Client: What surface does my minibinder cover on its target, bacterial 2-amino-4-hydroxy-6-hydroxymethyldihydropteridine pyrophosphokinase?

Target: MSATTPATPVFLALGSNLGDRAAHLVSARDALGRLPHTTLVASSRVEETLPLDGRDQPRYLNQMVLLETTLTPHQLLDACLAIEHHAGRTRGDDRWASRTLDLDIVYFGDRSVTDDRLTIPHPELPNRDFWQRELAELGAHV

Starting binder: MKKLKKFKDEEIINFLYRELKEDEKLDEIEDIDVVENDTEDTAMIFVFFKNGEKLIFLIEKEQ

Here is the predicted structure of the unmutated complex.
């Protein structure tokens, strides 16, 4: 019999299109795995996506991770924002340092959240085929 | 880095001193970020070390 609250599975998307993109994903996974009450359970393959065709724009590296956590969705959001902010500081903090690392909560168990700061399931999920592939790789339904 | 009230900063520093227990670990800190969640009455303390290691604490806030 368990005396603890069961952890919730969370699918969280990582993206980076500036600097050492792979290193930013590694650092993000390390930070996510060190969050209190949180375990990083699995990671998808890293996928590179092209920007709009015909332009020399930075390509994104993308990866989905599966976490298990007892943090609330807003606590996890606050943690994601702090991790993103730190990544921007290590890049010298210019105007597009916010593209250094993106962390997006895609699913938080079976929960639906809609408020000023957070929408779960993520509203861009229908529009991002790479998220759909990465979720399928990790065994997510829908 | 967000600025904190003086006594709040002292509480964070005292907490980290107790948790880390060694002056050499304190000297290796590159950055500290404190993220408050007013709805949950909690805060997270992110400690970033010069070598890239991280420690993250979840604490209840005292009024």
């Amino acid at each position: 019999m368990s005396a603890t609250t069961p952890a919730t599975p969370v699918f969280l998307a990582l993206g980076s299109n500036l600097g050492d993109r792979a290193a930013h994903l590694v650092s993000a996974r390390d930070a996510l795995g060190r969050l209190p009450h949180t375990t990083l359970v699995a990671s998808s393959r890293v996928e590179e996506t092209l920007p709009l065709d015909g332009r020399d724009q930075p390509r994104y590296l993308n990866q989905m991770v599966l976490l298990e956590t007892t943090l609330t969705p807003h606590q996890l959001l606050d943690a994601c924002l702090a991790i993103e902010h730190h990544a921007g500081r290590t890049r010298g903090d210019d105007r597009w340092a916010s593209r250094t690392l993106d962390l997006d909560i895609v699913y938080f168990g079976d929960r639906s959240v809609t408020d000023d700061r957070l929408t779960i399931p993520h509203p861009e999920l229908p529009n991002r085929d790479f998220w759909q592939r990465e979720l399928a790789e990790l065994g997510a339904h829908v | 880095m967000k600025k904190l009230k003086k006594f709040k900063d002292e509480e964070i520093i005292n907490f980290l001193y107790r948790e880390l227990k060694e002056d050499e670990k304190l000297d290796e800190i590159e950055d500290i970020d404190v993220v408050e969640n007013d709805t949950e009455d909690t805060a997270m303390i992110f400690v970033f070390f010069k070598n890239g290691e991280k420690l993250i604490f979840l604490i209840e806030k005292e009024q």

Consultant: The binder's three strands lie across two target helices and their adjoining loops. Target Leu35, Pro36, Leu71, Ala79 and Ala82 form a nonpolar patch, bordered by Asp30, Arg34, Gln75, Asp78, His86 and Arg89. All structures and outcomes here are computed rather than measured, and each variant is compared with the parent, the best design so far.

Client: If the binder carried L58A, would its binding get stronger?

Consultant: No, it is predicted to weaken. Binder Leu58, on the third strand, packs against target Pro36. Alanine probably falls short of that ring, and the variant has no reliable placement on the target.

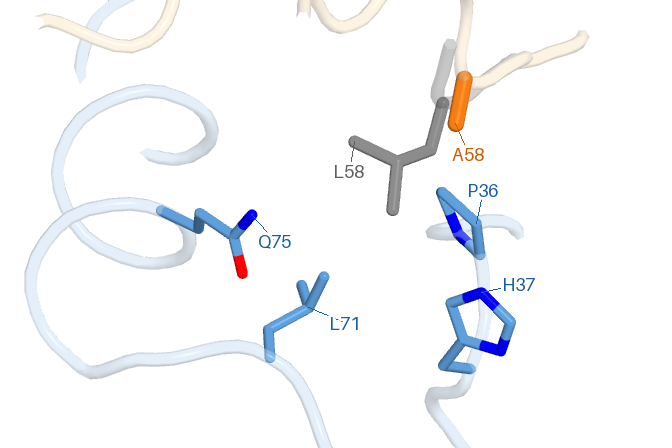
L58A laid onto the parent's pose near target Pro36, His37, Leu71 and Gln75, with the old side chain gray, the new one orange and target residues blue. The close-ups each come from a single predicted structure, whose polar contacts are dashed; some don't hold up in repeat predictions, and the text doesn't count them.

Client: Is binding preserved in the N37M variant?

Consultant: No, predicted binding is reduced. Binder Asn37, in a loop, hydrogen-bonds to target Asp78. Methionine's side chain cannot donate that bond, which may be why the pose becomes uncertain.

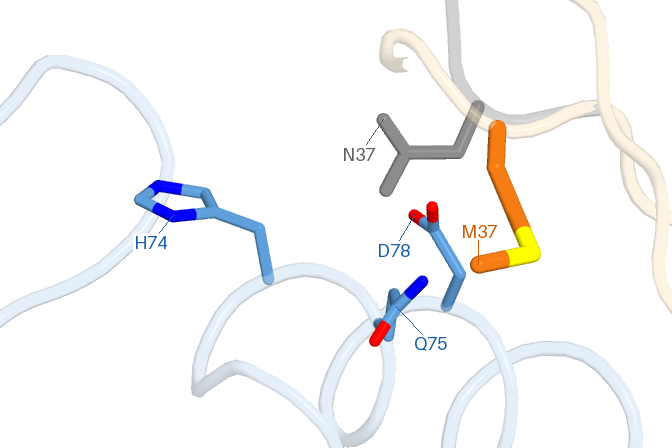
N37M laid onto the parent's pose beside target His74, Gln75 and Asp78.

Client: Does binding get worse or better with T42N and F57L?

Consultant: Worse, the predictions say, with no dependable pose. Binder Thr42, on the second strand, hydrogen-bonds to target Gln75, while binder Phe57 only grazes target Pro36. Asparagine may misplace the bonding group, but either substitution could be responsible.

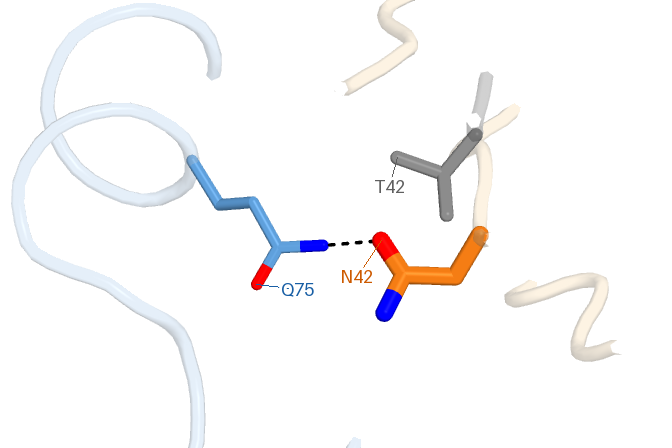
T42N beside target Gln75.

Client: Does E53D sacrifice binding strength?

Consultant: No, predicted strength improves. Binder Glu53, on the third strand, has no lasting target contact, whereas Asp53 forms a salt bridge with target Arg34. The shorter side chain seems to position the same charge better, outweighing a lost hydrogen bond between binder Lys54 and target Ser27. This variant becomes the parent.

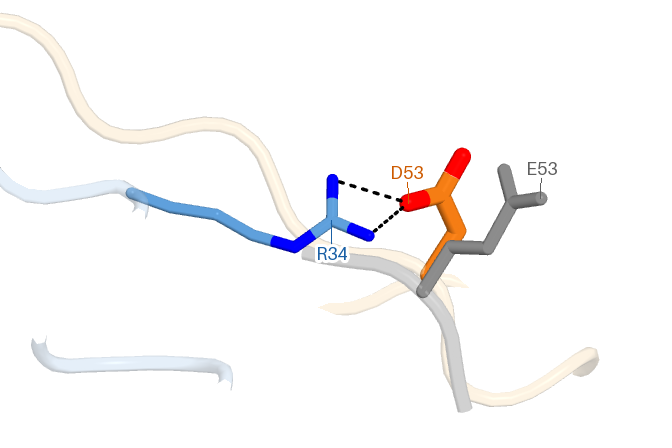
E53D beside target Arg34.

Client: How is the thermodynamic favourability of binding affected by V35A with F48M?

Consultant: It is predicted to drop sharply. In the parent, binder Val35 rests against target Asp78, and binder Phe48 against target His86. The variant has no convincing pose. Trimming the valine or losing the flat ring could each loosen the packing.

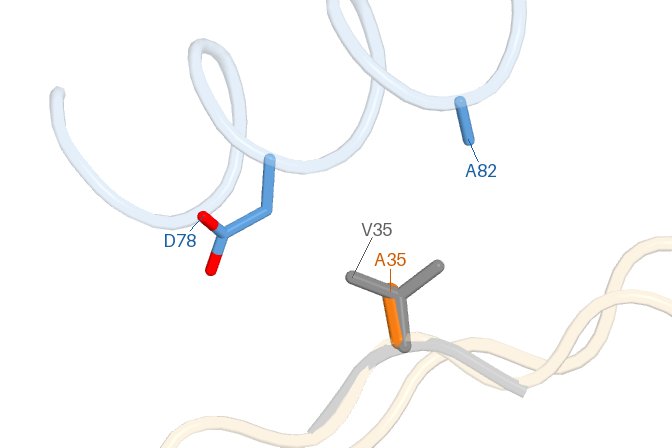
V35A laid onto the parent's pose near target Asp78 and Ala82.

Client: Would D31N with E40D strengthen binding?

Consultant: No, it is expected to weaken greatly, leaving the placement unresolved. Binder Asp31, on the first strand, forms a salt bridge with target Arg89, which neutral asparagine cannot do. Binder Glu40 lies against target Thr72 and Gln75, and aspartate has less reach. Their separate effects are unknown.

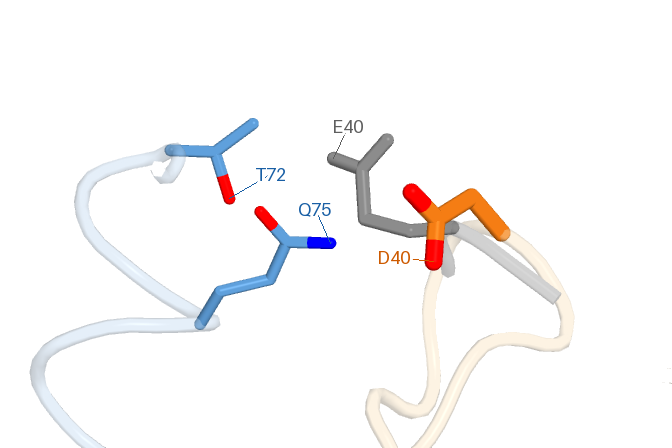
E40D laid onto the parent's pose beside target Thr72 and Gln75.

Client: Does the M44Q variant preserve binding?

Consultant: No, modelled binding is greatly reduced, without a trustworthy pose. Binder Met44, on the second strand, nestles against target Leu71, Gln75 and Ala79. Glutamine is similar in length, but its amide probably pays for shedding water in this largely nonpolar spot.

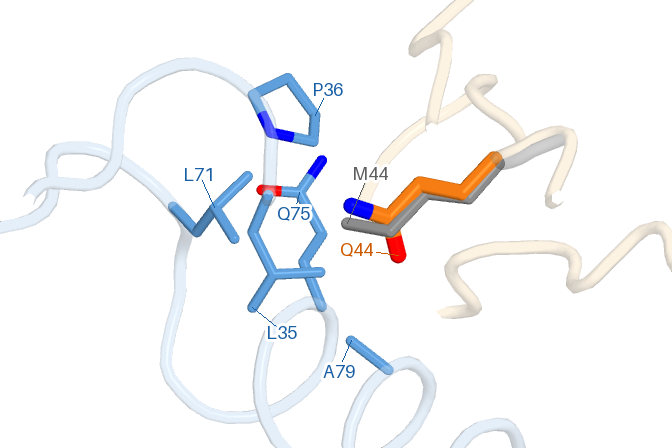
M44Q laid onto the parent's pose among target Leu35, Pro36, Leu71, Gln75 and Ala79.

Client: Is binding worse or better with E40T?

Consultant: Worse, by prediction. Binder Glu40 touches target Thr72 and Gln75 from its loop, but Thr40 keeps no consistent contact, probably because it is too short. Binder Val35 also leaves target Asp78, and binder Thr42 loses its bond to target Gln75. Binder Lys54 regains its bond to target Ser27, apparently too little to compensate.

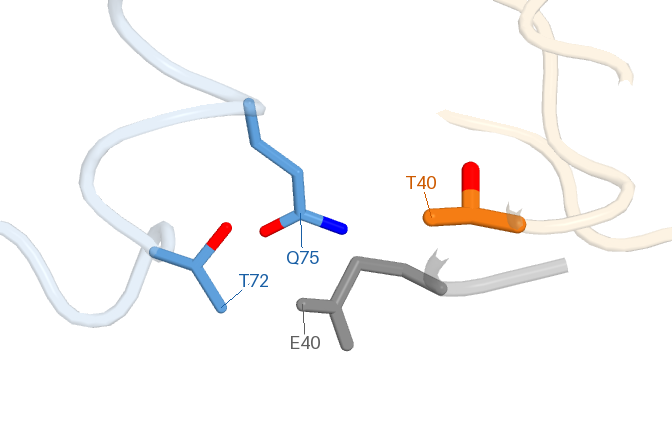
E40T beside target Thr72 and Gln75.

Client: Do D31E and L58V together sacrifice strength?

Consultant: Yes, a great deal of predicted strength, and no clear pose emerges. Glutamate keeps the charge with which binder Asp31 pairs with target Arg89, while valine shortens the binder side chain covering target Pro36. The L58A result makes valine the likelier cause, though this pair cannot establish that.

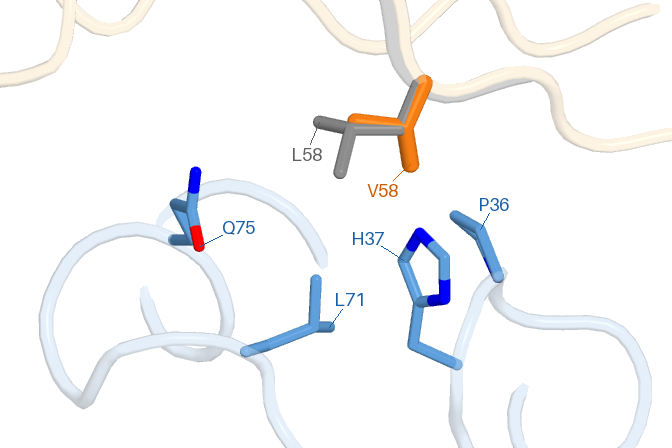
L58V laid onto the parent's pose near target Pro36, His37, Leu71 and Gln75.

Client: What do K54D and I56M do to the favourability of binding?

Consultant: It falls steeply in the predictions. Binder Lys54 forms a salt bridge with target Asp30, touches target Ala31 and makes a backbone hydrogen bond with target Arg34. Binder Ile56 packs against target Arg34, Leu35 and Pro36. Aspartate could repel target Asp30, and flexible methionine could fit less snugly, but the pose is too uncertain to tell.

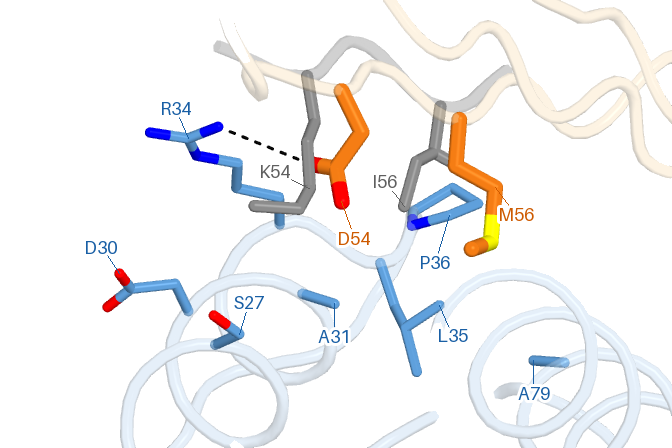
I56M and K54D with target Ser27, Asp30, Ala31, Arg34, Leu35, Pro36 and Ala79.

Client: If the binder carried M44I, would binding get stronger?

Consultant: No, it is predicted to weaken, with no settled pose. Isoleucine is nonpolar, but shorter and branched, so it may not reach target Leu71, Gln75 and Ala79 as binder Met44 does. Taken with M44Q, this suggests that both shape and nonpolar character matter.

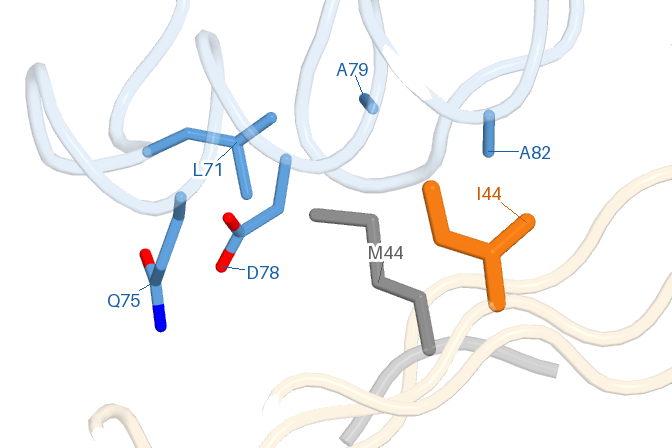
M44I among target Leu71, Gln75, Asp78, Ala79 and Ala82.

Client: Is binding preserved with F46M and K54R?

Consultant: No, the computed loss is large, and the placement is unreliable. Binder Phe46, on the second strand, covers target Leu35, Ala79 and Ala82, and methionine lacks its broad face. Arginine keeps binder Lys54's charge but may fit differently beside target Asp30. Neither substitution can be singled out.

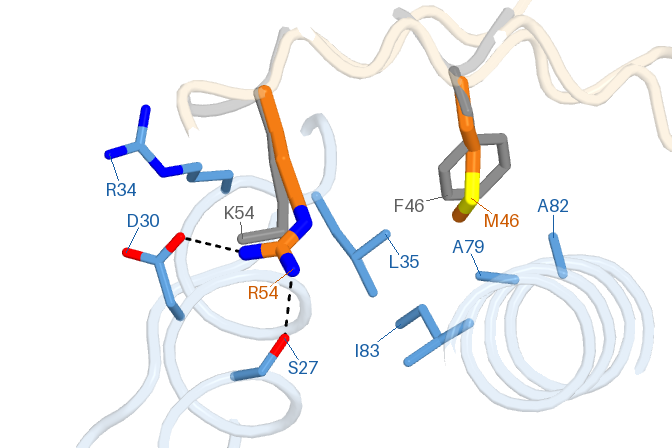
K54R and F46M with target Ser27, Asp30, Arg34, Leu35, Ala79, Ala82 and Ile83.

Client: Can you tell me whether binding gets worse or better with N37V and L58F?

Consultant: Much worse, according to the predictions, which yield no firm pose. Valine cannot replace binder Asn37's hydrogen bond to target Asp78. Phenylalanine may be too bulky where binder Leu58 meets target Pro36. Either or both could account for the drop.

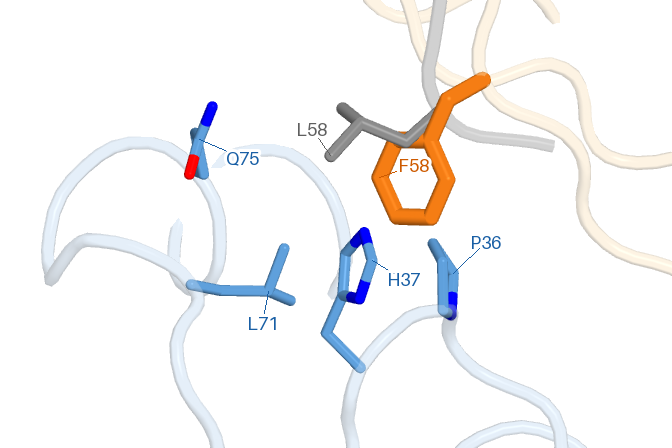
L58F laid onto the parent's pose near target Pro36, His37, Leu71 and Gln75.

Client: Does combining T42S, L55K and I56Y sacrifice strength?

Consultant: No, predicted strength improves greatly, making this the new parent. Binder Ser42 keeps threonine's hydrogen bond to target Gln75, and binder position 55 has no persistent contact before or after. Binder Tyr56 packs against target Ala31, Arg34 and Leu35, trading isoleucine's contact with Pro36 for Ala31. Its broad ring plausibly suits that helix, though no variant isolates it.

Elsewhere, binder Asp33 gains a hydrogen bond to target His86, and binder Phe46 now packs against that histidine. Binder Asn37 bonds to the backbone of target His74. Meanwhile binder Val35 leaves target Asp78, and binder Met44 leaves target Gln75 and Ala79.

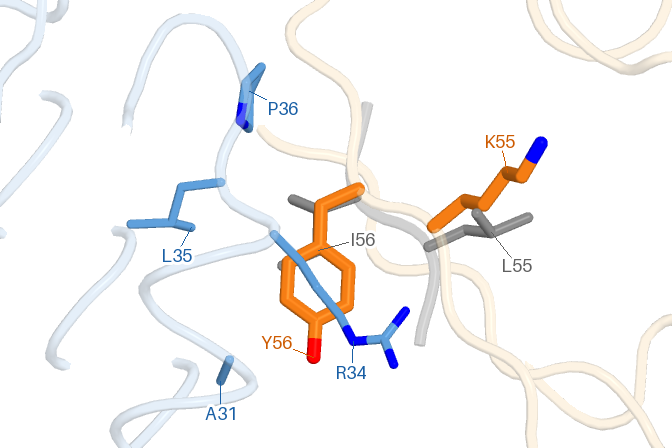
I56Y and L55K with target Ala31, Arg34, Leu35 and Pro36.

Client: How is favourability affected by D9E with D31E?

Consultant: It is predicted to go up, so both are carried forward. Binder position 9, in the helix, has no regular target contact either way. In this parent, binder Asp31 no longer holds target Arg89, and the longer Glu31 restores the salt bridge. That is the likelier explanation, although the substitutions come together. Binder Glu40 also gains a hydrogen bond to target Thr72, while binder Asn37 loses its bond to the target His74 backbone.

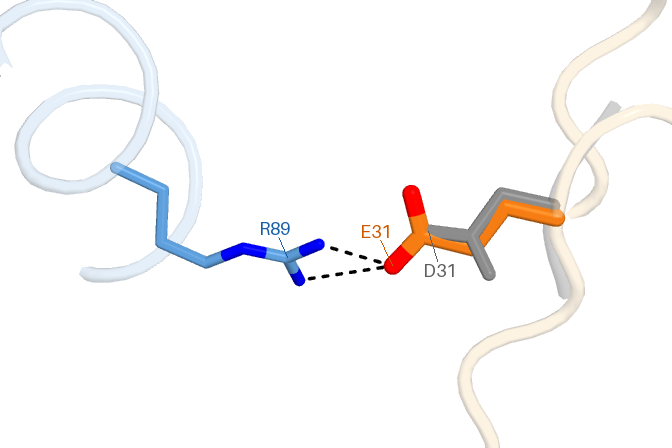
D31E beside target Arg89.

Client: Would F46V make binding stronger?

Consultant: No, it is expected to become much weaker. Binder Phe46 now packs against target Ala82 and His86, whereas valine only brushes Ala82, probably leaving a gap. Binder Asn37, Asp38 and Lys54 lose, respectively, packing on target Gln75, a salt bridge with target Arg117 and packing on target Arg34. New packing by binder Asp33, Val35 and Tyr56 on target His86, Asp78 and Ile83 does not make up for it.

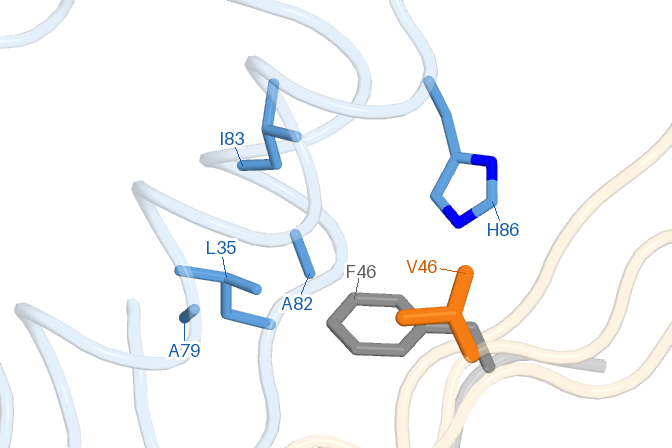
F46V among target Leu35, Ala79, Ala82, Ile83 and His86.

Client: Which design is best overall?

Consultant: The one carrying D9E, D31E, T42S, E53D, L55K and I56Y. It is predicted to bind far better than the start, with a confidently modelled interface.

Final binder: MKKLKKFKEEEIINFLYRELKEDEKLDEIEEIDVVENDTEDSAMIFVFFKNGDKKYFLIEKEQ

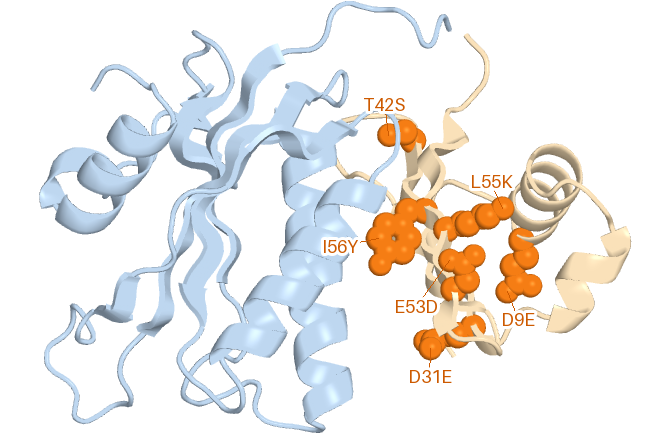
The whole final complex, with the target pale blue, the binder pale orange and side chains differing from the start as orange spheres.

Client: What does this target want from a binder?

Consultant: The predictions favor well-fitted nonpolar and aromatic side chains in the centre. Binder Met44 meets target Pro36 and Leu71, binder Phe46 covers target Ala82 and His86, and binder Leu58 meets target Pro36, His37 and Gln75. Binder Tyr56, along target Ala31, Arg34 and Leu35, and binder Phe48, against target His86, also belong here, though neither is tested alone.

Around the rim, they favor acids of suitable reach, with binder Glu31, Asp38 and Asp53 facing target Arg89, Arg117 and Arg34. Hydrogen bonds join binder Asp33, Asn37, Glu40 and Ser42 to target His86, Asp78, Thr72 and Gln75, respectively.

They argue against shrinking binder positions 40, 46 or 58, putting an amide or a short branched side chain at 44, or making 37 nonpolar. Binder Lys54 is also safer left alone, although its replacements appear only in pairs.